# Fitting a helical minibinder to an archaeal HicA toxin

How can a small protein grip a surface that is both greasy and charged? The site here, on an archaeal HicA family toxin from a type II toxin-antitoxin system, mixes aromatic and aliphatic side chains with lysines, arginines and histidines. A partner has to cover the nonpolar groups without leaving the polar ones stranded.

The target sequence: MMSNTVKLRPLPRRKVIRVLEKNGFKQVRSGKHITFKKIDTTGKVLTTWVPHHKEVTIFVIGYIAKQTGKTRDEFYRV

The starting binder, 89 residues long: GEEEEEEEEEEGLSPEELAERIKDEMMDMVLERYARRLEEMYYRILRRNPGLSPALIERIDQRLQDIFMRRVNQFQQLFDQLKAELQQQ

Predicted starting complex, target first:
């Protein structure tokens, strides 16, 4: 059995935040979770949130990727 | 920090701010716990079924991701409606 594209695992919140910031997202609010926003080239506001827990589960990473127009792989790449 | 620890300080919040606070807390508490349960289920399935093909593993992963996305979208729709109603008097 092979699973050799990217091995799914929880990621540190810090890494998820770094990916968002490298892609132009800015933190706009911090409470029970951290809200990030970016205005894309068409003027559309992209919004996502990052939980405060120190690790982000694999399905929340997938959610964030979809909300931001990214692939899940981009969060696992260094 | 000065984040609200026990949510005992709702004074001075507009209806819009209160709705956003409630949405934030529900998404953090319920959907993160739900996401963790789904993740635990994913790993339990893999651990208990070591002979699963990579294709089936990817299908299980995608199904669980879809279930999670659907639940999050449902909550977001409900709170978007609540927020709109609070902005009407």
């Amino acid at each position: 059995m092979m699973s050799n594209t990217v091995k799914l695992r929880p990621l540190p919140r810090r890494k998820v935040i770094r990916v968002l910031e490298k892609n132009g997202f800015k933190q706009v609010r911090s409470g029970k979770h951290i809200t990030f926003k970016k205005i894309d080239t068409t003027g559309k506001v992209l919004t996502t949130w990052v939980p405060h827990h120190k690790e982000v589960t694999i399905f929340v990473i997938g959610y964030i990727a979809k909300q931001t127009g990214k692939t899940r792989d981009e969060f696992y790449r260094v | 920090g000065e984040e609200e620890e026990e949510e005992e300080e709702e004074e001075g919040l507009s209806p819009e701010e209160l709705a956003e606070r409630i949405k934030d807390e529900m998404m953090d508490m319920v959907l993160e716990r739900y996401a963790r349960r789904l993740e635990e289920m994913y790993y339990r399935i893999l651990r208990r079924n070591p002979g699963l093909s990579p294709a089936l593993i990817e299908r299980i992963d995608q199904r669980l991701q879809d279930i999670f996305m659907r639940r999050v979208n449902q909550f977001q729709q409900l709170f978007d409606q609540l927020k709109a109603e609070l902005q009407q008097q």

All structures and binding effects here were computed and await experimental confirmation.

The binder laid two helices against the toxin. Each mutant was built from, and compared with, the best design so far, which we will call the template.

## 1. Valine 72

We began with V72->A in the binder's second helix, a swap predicted to be tolerated. Valine had rested against target Y63, and alanine still reached that ring, so the extra methyl groups seemed dispensable. The starting design remained the template.

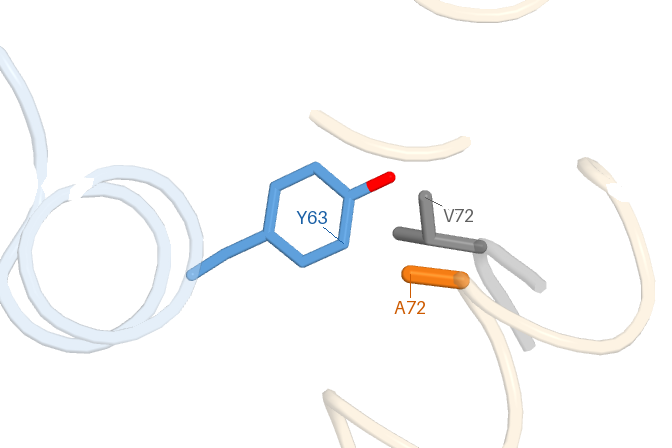
V72->A beside target Y63, with the old side chain gray, the new one orange and the target's residues blue. These views use one predicted model apiece and draw its polar contacts as dashes; the text follows the consensus of the predictions, so the two can differ.

## 2. Positions 28, 38 and 68

Together, D28->W, L38->F and F68->A were predicted to be severely damaging. Binder W28 lay against target H33 and P51, where aspartate had met K32, and binder F38 added target I58 to its contact with F59. Meanwhile, binder F68 had spanned target F59, V60 and Y63, but alanine reached only F59, and the binder shifted its pose.

Uncovering that hydrophobic patch was a plausible cause, though this mutant could not separate the swaps. None was kept.

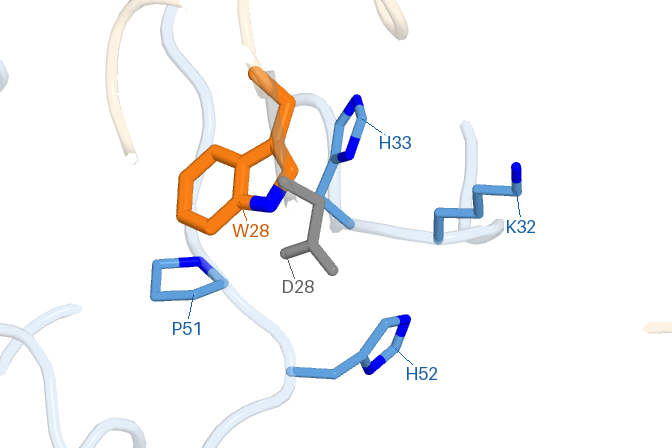
D28->W with target K32, H33, P51 and H52.

## 3. Leucine 52

L52->V was predicted to make no real difference. Neither side chain, in the loop joining the binder's helices, made lasting contact with the target, and the template stayed as it was.

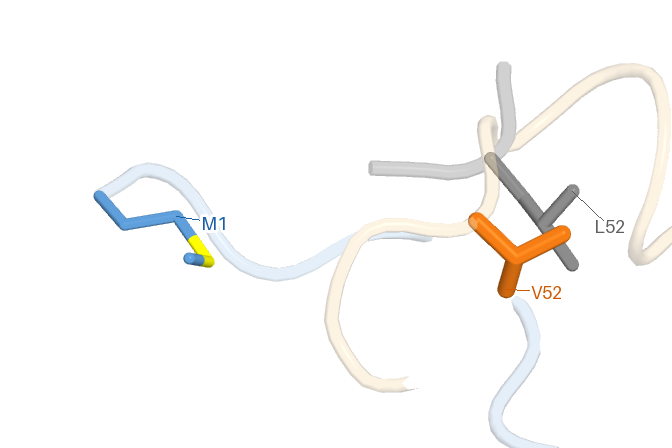
L52->V with target M1.

## 4. Positions 20, 25 and 53

Next came E20->L, E25->D and S53->G, a combination predicted to be tolerated. On the binder's first helix, position 20 lost its faint touch on target R29, while D25 formed a salt bridge with target K32, which glutamate had simply leaned on. Binder loop position 53 stayed clear of the target. Exposed ion pairs compete with water, which may explain why this one brought no net gain. The swaps were dropped.

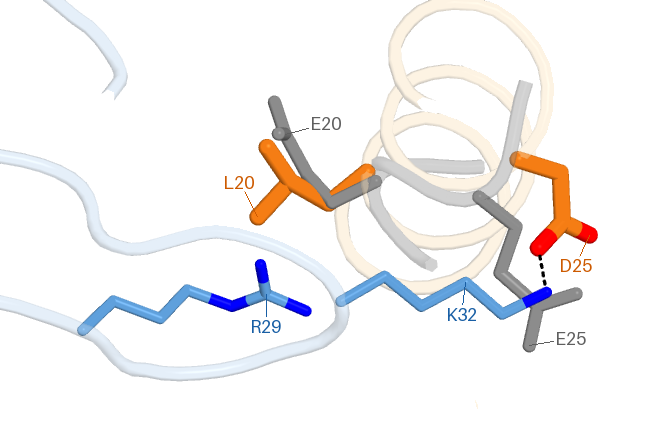
E25->D and E20->L with target R29 and K32.

## 5. Glutamine 62

For Q62->T, the prediction was again neutral. Neither residue at this position in the binder's second helix engaged the target. Nearby, binder Q65 lost its hydrogen bond to target R72, apparently at little cost. The template was unchanged.

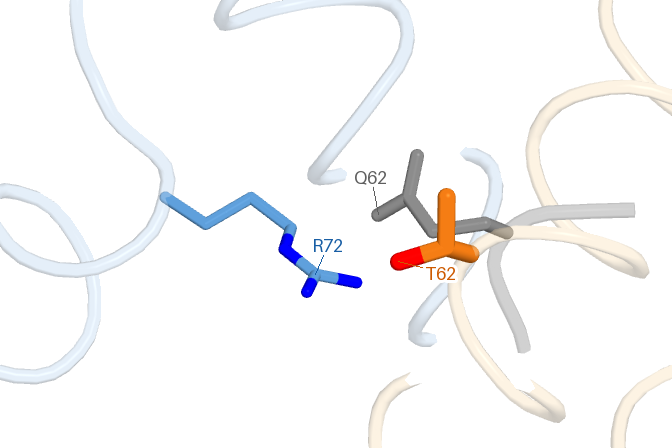
Q62->T with target R72.

## 6. Positions 7 and 52

Pairing E7->S with L52->V was predicted to be tolerated. Both binder positions lay in loops and had no persistent target partner before or after, so there was little to gain or lose. Neither swap was retained.

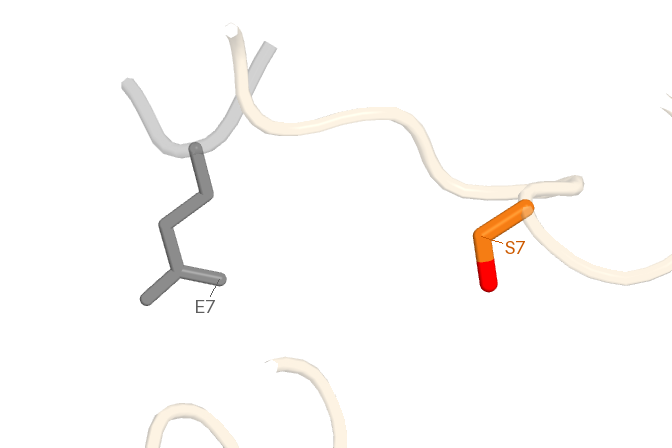
E7->S, with the old binder laid onto the new pose and no target residue close enough to draw.

## 7. Phenylalanine 68

On its own, F68->S was predicted to be severely damaging. The binder's phenylalanine had covered target F59, V60 and Y63; with serine, the complex could no longer be placed with confidence. A small polar side chain is a poor substitute for a ring on such a greasy surface. This suggested that F68 was an anchor, consistent with the alanine in mutant 2, and it stayed in the template.

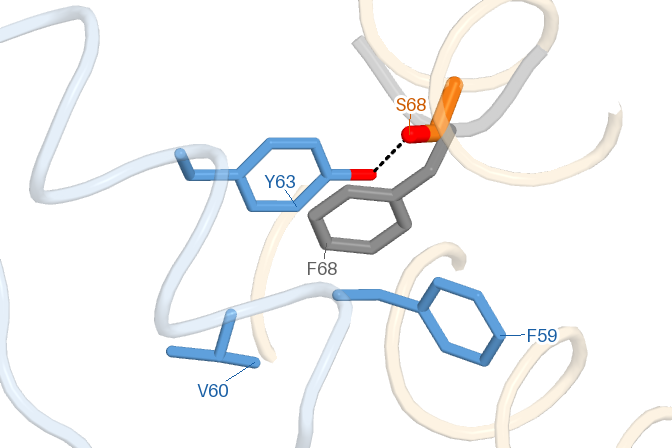
F68->S with target F59, V60 and Y63.

## 8. Aspartate 61

D61->Y, in the binder's second helix, was predicted to be advantageous. Aspartate had touched target L8 and formed a salt bridge with R72. Tyrosine packed against target L8, I58, F59 and R72, and hydrogen-bonded to the I58 backbone. Binder E58 took over the salt bridge.

The likely lesson was that this spot, mostly nonpolar despite its arginine, suited a ring with a polar tip, while a neighbor could handle the charge. This mutant became the template.

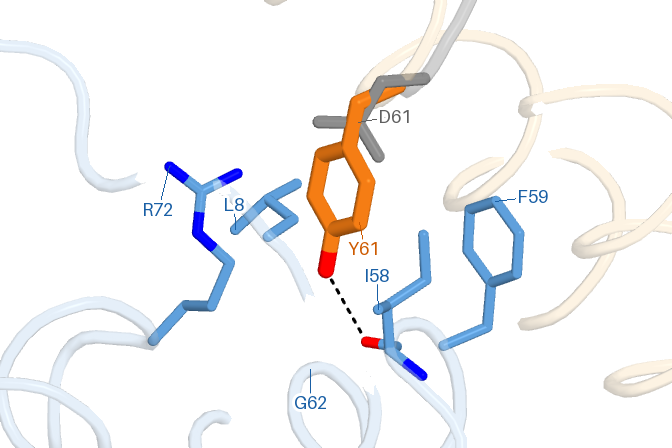
D61->Y with target L8, I58, F59, G62 and R72.

## 9. Positions 35 and 76

The predictions treated A35->G with Q76->V as tolerated. In the binder's first helix, alanine had sat against target T57, whereas glycine only grazed T57 and F59. In the second, valine gave up glutamine's hydrogen bond to target Y63. New packing by binder L31 on target P51 and binder E39 on target P10 may have compensated. We kept the existing template.

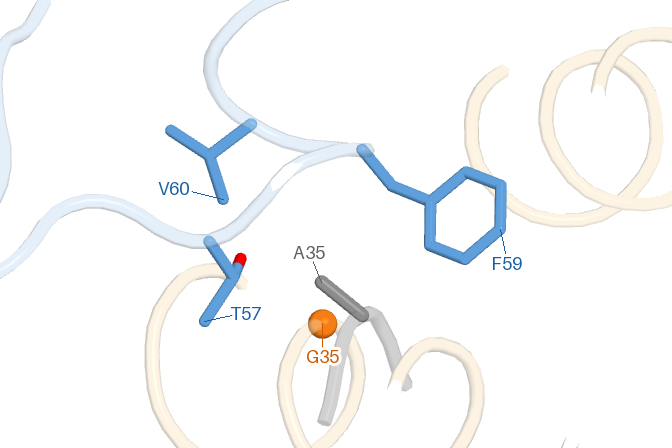
A35->G with target T57, F59 and V60.

## 10. Alanine 35

A35->F was predicted to be damaging. Alanine's contact with target T57 gave way to a ring lying on target F59, V60 and Y63, the patch that binder F68 already used. The pose moved, and binder Q65 and F68 both lost their packing on target F59. The newcomer seemed to crowd out established contacts, and it was discarded.

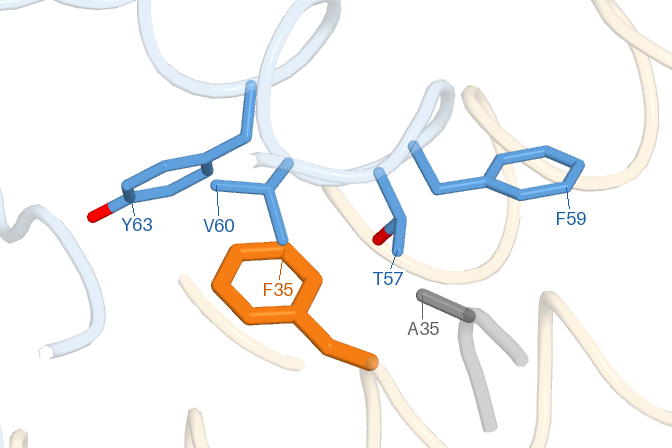
A35->F with target T57, F59, V60 and Y63.

## 11. Positions 21 and 38

R21->Q and L38->F were predicted to leave binding about where it was. Glutamine removed a positive binder charge from near target R29, and phenylalanine met target F59 just as leucine had. Binder F68 slipped off target Y63. Easing the repulsion brought no evident net benefit, and the template stood.

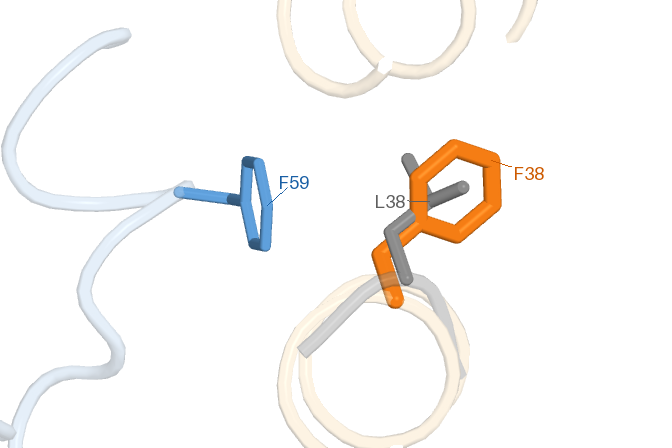
L38->F with target F59.

## 12. Positions 24, 61 and 72

The trio D24->L, Y61->H and V72->Q was predicted to be tolerated. Binder L24 traded aspartate's hydrogen bond to target W49 for broader packing on H33, T35 and W49, and binder Q72 still touched target Y63.

Binder H61 lost tyrosine's contacts with target I58 but kept L8, F59 and R72, hydrogen-bonding to the arginine. In this company another polar ring seemed adequate, so tyrosine's backbone bond may not have been essential. The template retained Y61.

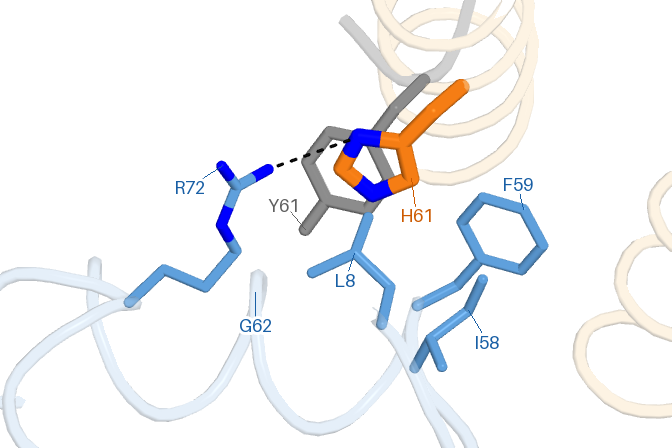
Y61->H with target L8, I58, F59, G62 and R72.

## 13. Positions 35 and 38

Combining A35->G with L38->Y was predicted to be advantageous. Where alanine had packed on target T57, binder G35 just brushed T57, F59 and V60. Binder Y38 took over leucine's contact with target F59.

Perhaps glycine left room for the helix to settle while tyrosine offered an aromatic partner. But G35 and a ring at 38 had each appeared in neutral mutants, so neither could take the credit alone. Both swaps entered the template.

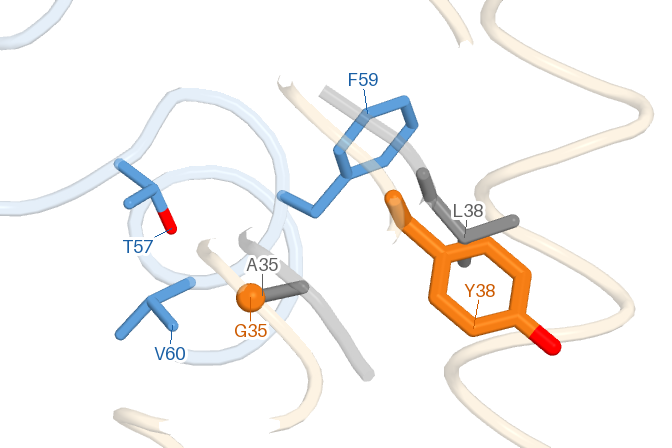
A35->G and L38->Y with target T57, F59 and V60.

## 14. Positions 9 and 31

With E9->D and L31->I, the predicted effect was damaging. Binder loop position 9 remained away from the target. In the first helix, isoleucine added target W49 and V60 to leucine's contact with Y63, but binder D24 lost its hydrogen bond to target T35 and binder E25 left target H33.

Isoleucine branches close to the backbone and may have fitted this helix poorly, though the swap was never tested alone. Touching more residues did not mean a better design, and the template held.

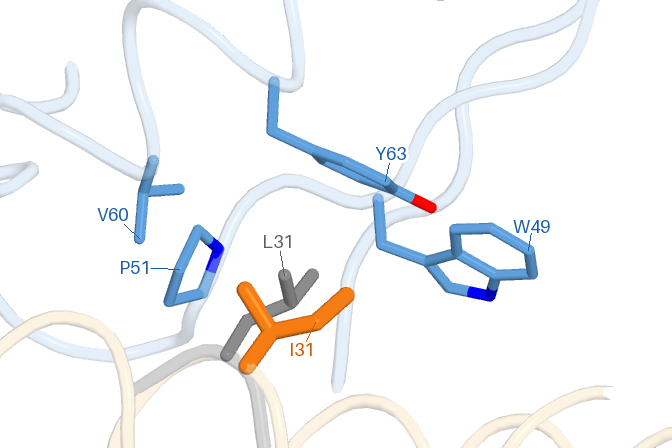
L31->I with target W49, P51, V60 and Y63.

## 15. Positions 6, 20 and 54

E6->D, E20->A and P54->G were jointly predicted to be advantageous. None of the old binder residues had a stable target contact in the template, and among the new ones only A20 skimmed target S30 and G31. Binder D24 gained packing on target K32 and I34 and a hydrogen bond to the K32 backbone, while binder E25 and D28 let go of target H33.

A closer fit to that target loop may have helped, but the contacts did not reveal which swap mattered. All three were carried into the template.

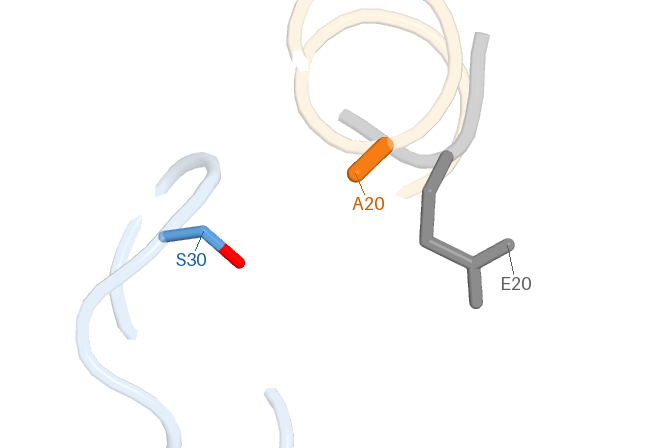
E20->A with target S30.

## 16. Alanine 55

A55->G was predicted to be tolerated. This position, early in the binder's second helix, did not engage the target with either residue. Glycine generally favors helices less than alanine, but no penalty was apparent, and the template kept alanine.

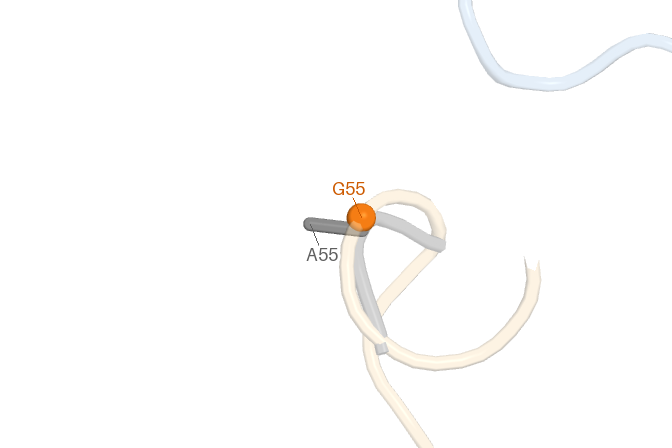
A55->G, with no target residue near enough to draw.

## 17. Glutamate 32

Shortening E32->D had no appreciable predicted effect. Either acid on the binder's first helix lay against target H53, suggesting that this contact did not depend on the extra methylene. The template kept glutamate.

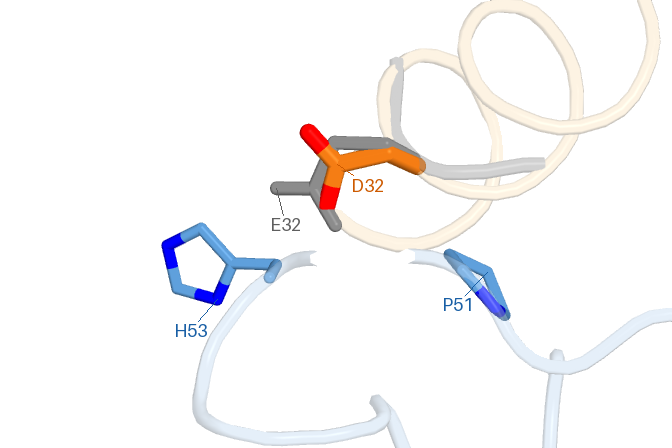
E32->D with target P51 and H53.

## What the target asked of a binder

The best design overall was mutant 15, carrying E6->D, E20->A, A35->G, L38->Y, P54->G and D61->Y. It was predicted to be far better than the start, with a confidently modelled interface.

Its sequence: GEEEEDEEEEEGLSPEELAARIKDEMMDMVLERYGRRYEEMYYRILRRNPGLSGALIERIYQRLQDIFMRRVNQFQQLFDQLKAELQQQ

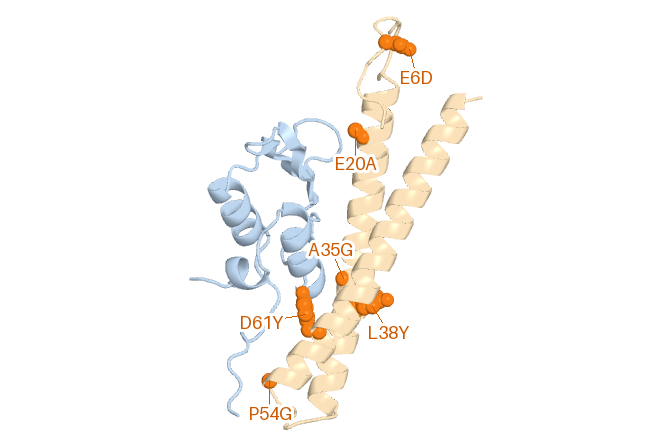
The final complex, with the target pale blue, the binder pale orange and side chains that differ from the start as orange spheres.

Above all, the predictions favored covering the target helix that bears I58, F59, V60 and Y63. The clearest needs were a large hydrophobic ring at binder position 68 and a polar ring at 61, best supported as tyrosine, with binder E58 pairing with target R72. They also favored a small residue at binder 35, with glycine beside Y38 the preferred combination, and keeping binder L31 against target W49, P51, V60 and Y63.

Hydrogen bonds framed this core. Binder E39, Y43 and Q65 reached the target backbone at I58, L8 and F59, respectively, although these binder positions were never varied. Binder D24 bonded to target K32, T35 and W49, but leucine there was tolerated in combination, and binder positions 32 and 72 also allowed some freedom.

The predictions argued against a small side chain at binder 68, bulk at 35 and, less certainly, isoleucine at 31. They gave little reason to chase extra contacts at the charged rim, and none to add a ring where it would displace the residues already covering target F59.